Mutating a nanobody against a TraR/DksA family transcriptional regulator

Target, a TraR/DksA family transcriptional regulator from Shewanella: MNQQDTRARLSQIEQQLREDLAVELLEHQFNDEQLSCIQKMDLSNLIDYMSEIKHAGSCLFEKLMRLDAAYCQLELGLYGLCSDCESDIEPQRLSADPTEQRCHICAIRYKNEHRHELRLNH

Starting nanobody binder, numbered sequentially: AVQLQASGGGFVQPGGSLRLSCAASGFIDSISVSGWFRQAPGKEREFVSAIQLSNGITYYADSVKGRFTISRDNSKNTVYLQMNSLRAEDTATYYCAAIRILGGGRWFEFYWGQGTQVTVSS

A model of the two together, with the target as the first chain:
Amino acid sequence: MNQQDTRARLSQIEQQLREDLAVELLEHQFNDEQLSCIQKMDLSNLIDYMSEIKHAGSCLFEKLMRLDAAYCQLELGLYGLCSDCESDIEPQRLSADPTEQRCHICAIRYKNEHRHELRLNH
Amino acid sequence: AVQLQASGGGFVQPGGSLRLSCAASGFIDSISVSGWFRQAPGKEREFVSAIQLSNGITYYADSVKGRFTISRDNSKNTVYLQMNSLRAEDTATYYCAAIRILGGGRWFEFYWGQGTQVTVSS
């Protein structure tokens, strides 16, 4: 998968995540001032906003962080390398999820080390 | 900019039905999410329903699940809320909202229209 194809897939994921967030914002009983505050936010500001309102453990926040990391890897020429061991992430894992940050082995290790936190952040 | 016009409100007996419409005009090409919220006098705004326009996925507040259905007609740039089995507690002003996602997916713009009154009483 070339860099242009990867960017297109990441852009589609970003659009979906922004739509998911927009639904969450409609579901919250925000006052008009809060709605105005978030009306024009880019991705980095959105991540900062989610961190400020203490949604850092939410599934949506984790997906946004993985997306941002994938964009950063592309800019640095590091896309497709495991964040823990720096080996290539299996092509099947990247095909399934282009924001994947860990190879299979490191993903299992991470899940075992954070089993408690993953259950609490459910 | 985008203008939203909510319509279709009225008086109805308990158990009755109404269909609300939200027509969008202006720069509507990038509307990605539309939804409904309501507010009764002296109460806080309450989320009712939303639809993601890219994939058709719908969301409902627990208080309206099974009774309300959100739908869209992209050719008319209109979103509908079919409200069945209406109850006295559904009495409120209903407002529609739309979210534009701009700049290649980096910006949200929120829009809401004037409300339409729904009154459910014997």
């Amino acid at each position: 998968m070339n860099q242009q194809d990867t960017r297109a897939r990441l852009s589609q994921i970003e659009q979906q995540l922004r739509e998911d967030l927009a639904v969450e914002l409609l579901e919250h009983q925000f006052n008009d001032e809060q709605l105005s505050c978030i009306q024009k936010m880019d991705l980095s500001n959105l991540i900062d906003y989610m961190s400020e309102i203490k949604h850092a453990g939410s599934c949506l926040f984790e997906k946004l962080m993985r997306l941002d990391a994938a964009y950063c890897q592309l800019e640095l020429g590091l896309y497709g390398l495991c964040s823990d061991c720096e080996s290539d992430i299996e092509p099947q894992r990247l095909s399934a999820d282009p924001t994947e940050q860990r190879c299979h082995i490191c993903a299992i290790r991470y899940k075992n080390e954070h089993r408690h936190e993953l259950r609490l952040n459910h | 900019a985008v203008q939203l016009q909510a319509s279709g409100g009225g008086f109805v007996q308990p158990g009755g039905s109404l269909r609300l419409s939200c027509a969008a005009s202006g720069f509507i090409d990038s509307i990605s999410v539309s939804g409904w919220f309501r507010q009764a006098p002296g109460k806080e705004r309450e989320f009712v329903s939303a639809i993601q326009l890219s994939n058709g996925i719908t969301y409902y507040a627990d208080s309206v699940k099974g009774r309300f259905t959100i739908s869209r007609d992209n050719s008319k740039n209109t979103v509908y809320l079919q409200m069945n089995s209406l109850r006295a507690e559904d009495t409120a002003t209903y407002y529609c909202a739309a979210i534009r996602i701009l700049g290649g997916g980096r910006w949200f713009e929120f829009y809401w229209g004037q409300g339409t009154q729904v009154t459910v009483s014997s």

Nothing here rests on measurement; every structure and every effect on binding is predicted.

1. True or false: the binder with Asn55→Gln in CDR2 and Arg106→Leu in CDR3 binds less tightly than the starting design, the initial reference.

Result: True, predicted binding is weaker. Asn55 hydrogen-bonds to target Gln16, and the backbone of Arg106 to target Arg18. The candidate cannot be placed reliably, so the fate of these bonds is unknown. The reference stands.

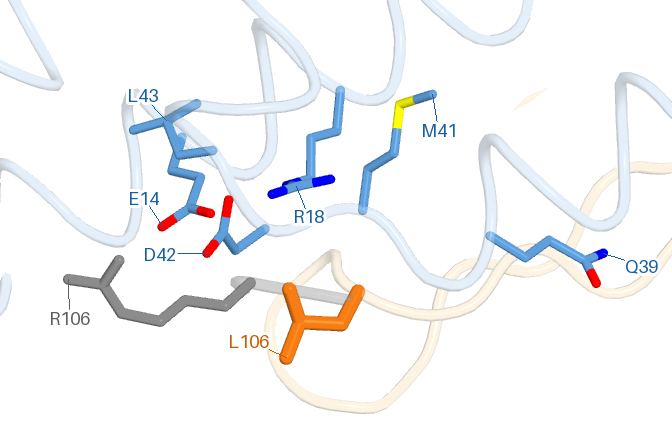
Arg106→Leu near target Glu14, Arg18 and Gln39, with the old side chain gray, the new one orange and target residues blue. Dashes in these pictures mark polar contacts in a single prediction; the description keeps to bonds found in a majority of the models.

2. Which label fits Arg106→His with Phe108→Met, both in CDR3: beneficial, detrimental or neutral?

Result: Beneficial, as modelled. His106 gives up the backbone bond to target Arg18 and only grazes Gln39. Phe108 lies against target Arg18, Leu21 and Leu46, whereas the flexible methionine keeps just Leu21. These sparser contacts do not explain the gain. This candidate becomes the reference.

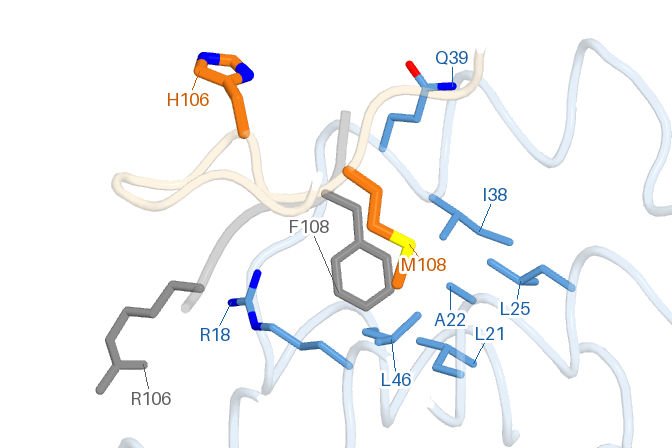
Arg106→His and Phe108→Met near target Arg18, Leu21, Gln39 and Leu46.

3. If you try Gln52→Arg in CDR2 with Phe110→Asp in CDR3, what do you anticipate?

Result: A large predicted decline, with no dependable binding position. Gln52 hydrogen-bonds to target Gln16 and Asp20, while Phe110 covers target Leu25, Leu35 and Gln39. Burying a carboxylate among leucines is probably costly, though the arginine may contribute. Neither mutation is kept.

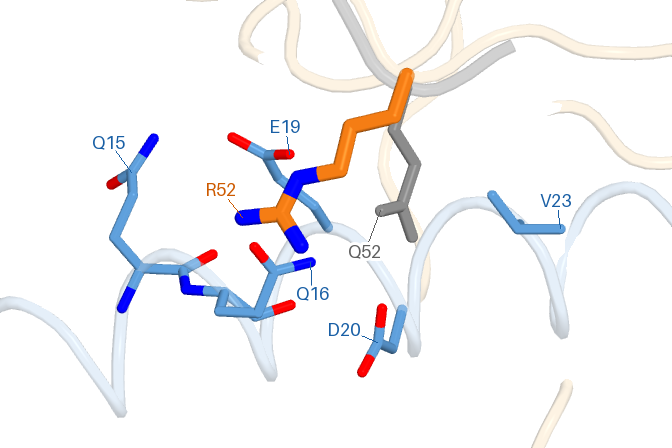
Gln52→Arg laid onto the reference pose, near target Gln16, Glu19 and Asp20.

4. Does Ser32→Ala in CDR1, together with Gln52→Lys, hurt binding?

Result: No, predicted binding is essentially unchanged. Ala32 still touches target Glu19 but lacks serine's hydrogen bond to Gln15. Lys52 replaces hydrogen bonds to target Gln16 and Asp20 with a salt bridge to Asp20, and binder Phe110 and Trp112 gain contacts. Gains and losses may cancel. The reference stays.

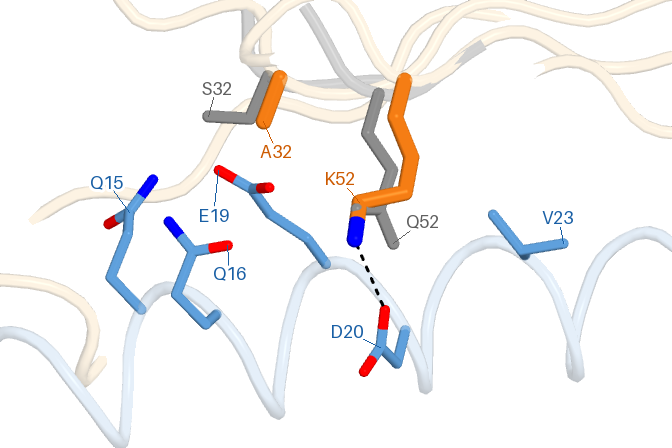
Ser32→Ala and Gln52→Lys near target Gln15, Glu19 and Asp20.

5. Is Met108→Phe with Phe110→Leu expected to enhance or reduce affinity?

Result: It is expected to reduce it, and the bound arrangement is uncertain. Met108 rests on target Leu21, and Phe110 on target Leu25, Leu35 and Gln39. The smaller leucine may fill that surface less well, but restoring Phe108 also undoes part of candidate 2. Both are dropped.

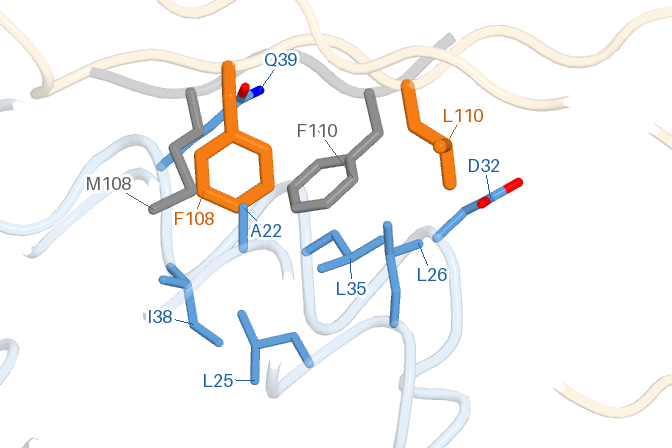
Met108→Phe and Phe110→Leu near target Leu25, Leu35 and Gln39.

6. In which direction do Gln52→Asn and the CDR3 mutation Ile101→Glu push binding?

Result: Sharply downward in the prediction, leaving no trustworthy complex. The shorter asparagine may fail to reach target Gln16 and Asp20. Glutamate brings a charge where Ile101 leans on target Arg18 and Glu19. The two effects cannot be separated, and the reference remains.

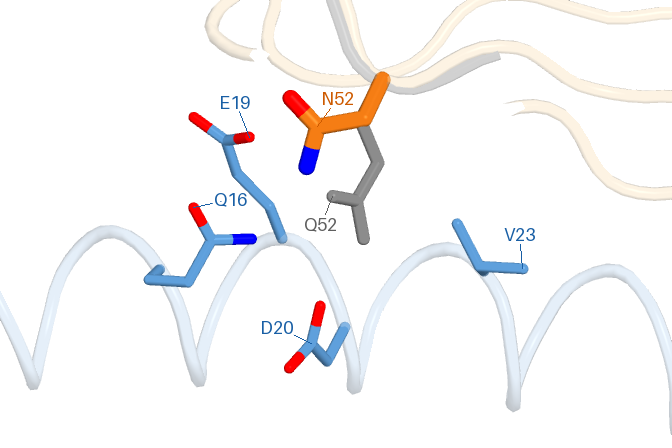
Gln52→Asn laid onto the reference pose, near target Gln16, Glu19, Asp20 and Val23.

7. True or false: Val33→His in CDR1 with Phe110→Asn loosens binding.

Result: True, computed binding is far weaker, with no reliable placement. Val33 nestles against target Glu19, Ala22 and Val23, and Phe110 against target Leu25 and Leu35. More polar side chains probably suit these largely hydrophobic spots poorly. Neither is carried forward.

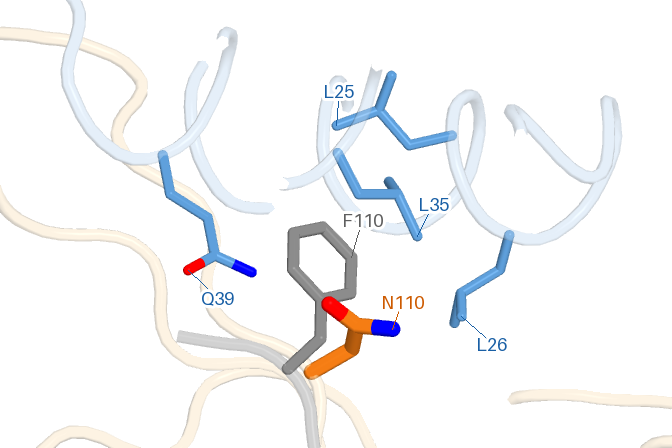
Phe110→Asn laid onto the reference pose, near target Leu25, Leu26, Leu35 and Gln39.

8. Choose a label for Gly105→Asn with Trp107→Ile, both in CDR3: beneficial, detrimental or neutral?

Result: Predicted to be beneficial. Asn105 brushes target Glu14 and Arg18, where glycine has no steady contact. Ile107 settles against target Lys40, which the bulky tryptophan only skims. Binder His106 now hydrogen-bonds to target Ser11, suggesting that a better-seated loop outweighs lost contacts with target Gln16 and Leu21. This is the new reference.

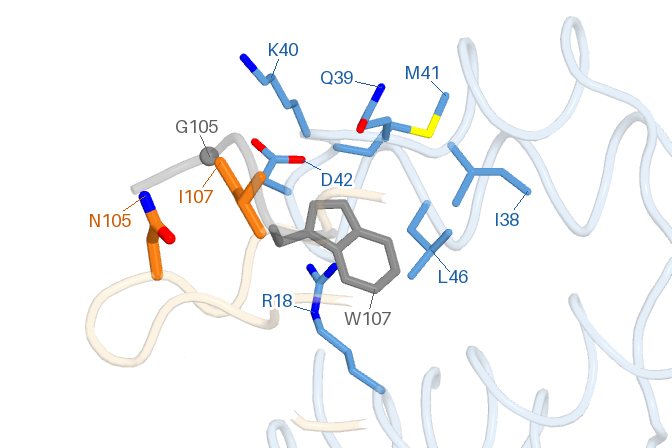
Gly105→Asn and Trp107→Ile near target Arg18, Gln39 and Lys40.

9. What would you anticipate from Ser32→Lys with Ile107→Gln?

Result: Essentially no predicted change. Lys32 loses the hydrogen bond to target Gln15 but stays against Glu19. Gln107 keeps the contact with target Lys40 and bonds to the backbone of Gln39. Binder Met108 trades target Arg18 and Lys40 for Leu21. The exchanges seem to balance, and the reference is retained.

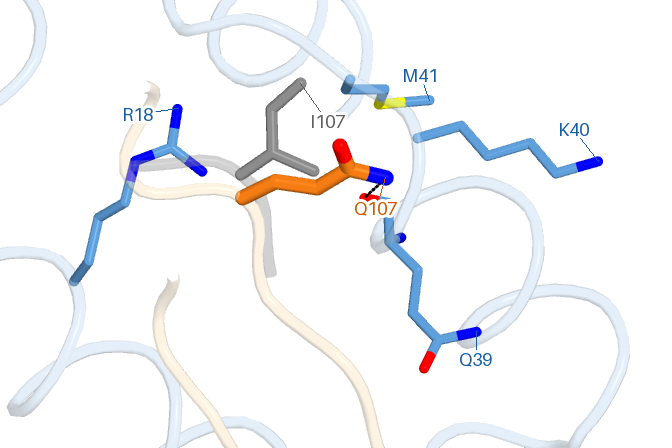
Ile107→Gln near target Gln39, Lys40 and Met41.

10. Does Gln52→Lys with Ile99→Phe in CDR3 hurt binding?

Result: No, it is predicted to help. Lys52 turns a hydrogen bond with target Asp20 into a salt bridge. Phe99 keeps isoleucine's contacts with target Ala22 and Leu26 and reaches Leu25 and Leu35, while binder Phe110 leaves Leu25. The larger ring plausibly covers this hydrophobic patch better, though neither mutation is tested alone. Both enter the reference.

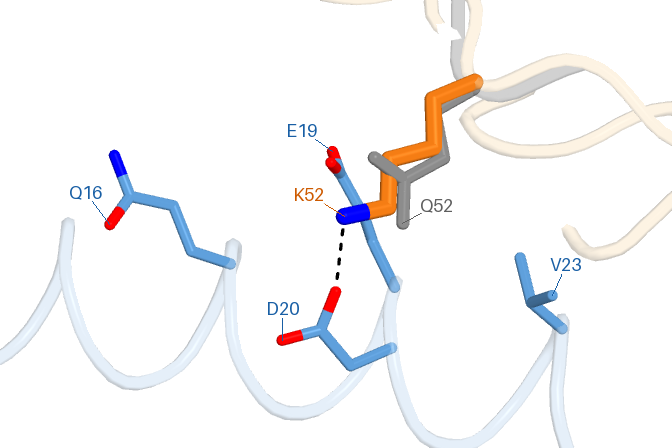
Gln52→Lys near target Glu19, Asp20 and Val23.

11. Should Phe99→Leu with His106→Tyr be affinity-enhancing or affinity-reducing?

Result: Expected to be reducing. Leu99 leaves the target's leucines and scarcely reaches Ala22. Tyr106 hydrogen-bonds to target Glu14 in place of histidine's bonds to Ser11, Gln15 and Arg18. The binder shifts, and its Arg45 loses the salt bridge to target Asp32. Either mutation could remove an anchor, and neither is kept.

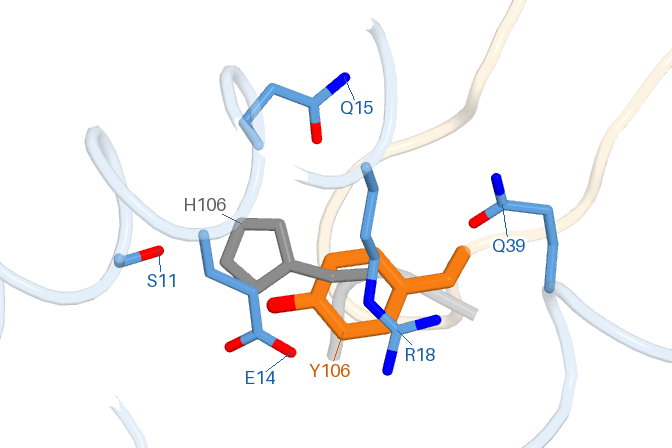
His106→Tyr near target Ser11, Glu14, Gln15 and Arg18.

12. Which way do Arg100→Val and Ile101→Glu, neighbours in CDR3, push binding?

Result: Upward, by prediction. Neither residue at binder position 100 steadily touches the target. Glu101 merely grazes target Gln15, whereas isoleucine sits against Gln15, Arg18 and Glu19. These local contacts do not explain the gain. The loop may settle differently, since binder Phe99 and Met108 now engage target Gln39, the latter through a backbone hydrogen bond. Glu101 fares differently here than in candidate 6, so context appears to matter. This candidate becomes the reference.

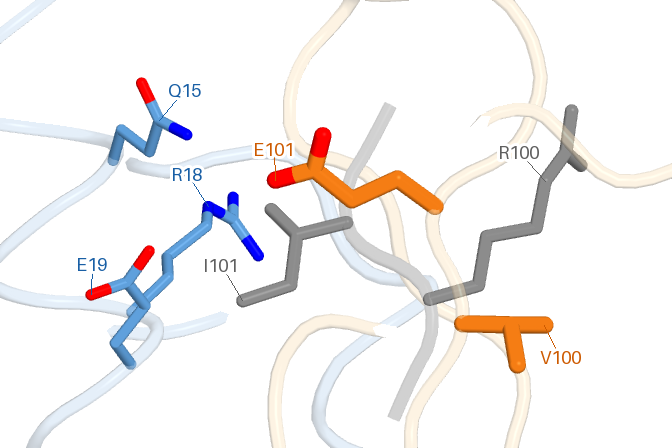
Arg100→Val and Ile101→Glu with target Gln15, Arg18 and Glu19.

13. True or false: the candidate with Ser32→Tyr and Ile107→Asn binds less tightly than the reference.

Result: True, and by a wide predicted margin. Tyr32 presses on target Gln15 and Glu19, where serine only brushes Glu19, but Asn107 loses isoleucine's hold on target Lys40. Binder Phe99 also leaves target Leu25 and Leu26, which may outweigh a new salt bridge from binder Glu109 to target Lys40. The reference stands.

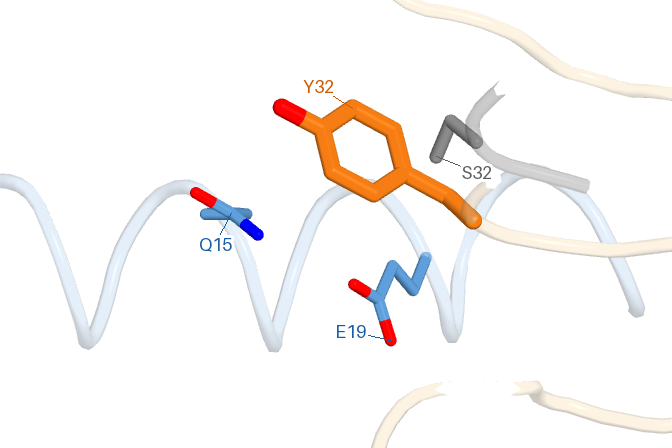
Ser32→Tyr near target Gln15 and Glu19.

14. Is Val33→Lys with Tyr59→Leu in CDR2 best labelled beneficial, detrimental or neutral?

Result: Strongly detrimental in the model, which finds no convincing bound position. Both original residues rest on target Val23, and Val33 also meets target Glu19 and Ala22. A long, charged lysine probably fits poorly there despite nearby acids, and leucine may lack tyrosine's reach. Both are discarded.

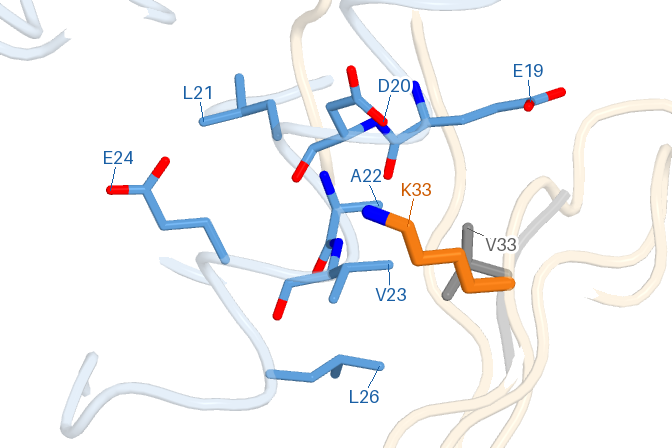
Val33→Lys laid onto the reference pose, near target Glu19, Ala22 and Val23.

15. If you try Lys52→Arg with Met108→Asn, what outcome do you expect?

Result: A steep predicted decline. Arg52 forms salt bridges with target Glu19 as well as Asp20, but loses Val23. Asn108 still touches target Gln39, without methionine's backbone bond there or its contacts with Arg18 and Glu19. Binder Phe99 leaves target Leu25 and Leu26, and binder Glu101 nears the like-charged target Glu19. The extra salt bridge apparently cannot compensate. The reference is unchanged.

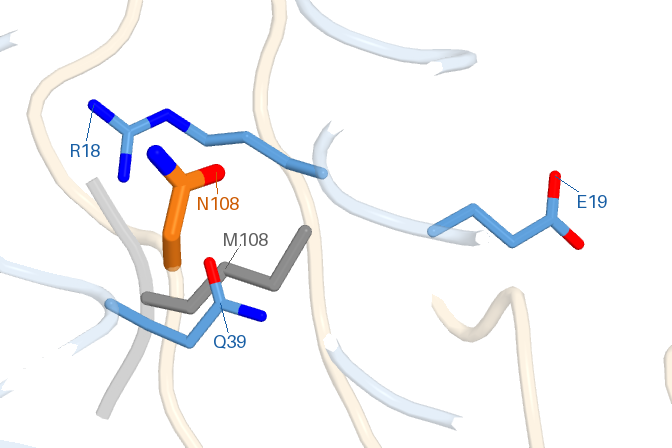
Met108→Asn near target Arg18, Glu19 and Gln39.

The best design overall is candidate 12, predicted to bind far better than the start. It carries Gln52→Lys, Ile99→Phe, Arg100→Val, Ile101→Glu, Gly105→Asn, Arg106→His, Trp107→Ile and Phe108→Met.

Final sequence: AVQLQASGGGFVQPGGSLRLSCAASGFIDSISVSGWFRQAPGKEREFVSAIKLSNGITYYADSVKGRFTISRDNSKNTVYLQMNSLRAEDTATYYCAAFVELGGNHIMEFYWGQGTQVTVSS

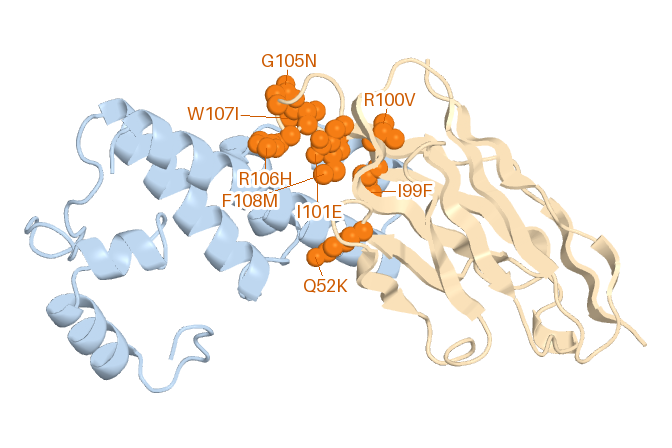
The final complex, with the target pale blue, the binder pale orange and side chains that differ from the start as orange spheres.

What does this target want from a binder?

The predictions favor hydrophobic cover for the target's helical Ala22, Val23, Leu25, Leu26 and Leu35, supplied by a compact Val33 and aromatic Phe99, Phe110 and Tyr59, with framework Phe37 and Phe47. Around that patch, they favor positive partners for the target's acids: binder Lys52 for Asp20 and binder Arg45 for Asp32. In CDR3, they favor His106 hydrogen-bonding to target Ser11, and nonpolar Ile107 and Met108 lying against target Lys40 and Gln39.

The predictions disfavor candidates with polar or smaller residues at binder position 110, larger polar ones at 33, arginine at 52, or asparagine at 107 or 108. Added salt bridges do not appear to repay pulling Phe99 off the target's leucines. Because every candidate pairs two mutations, these single-position preferences remain inferences.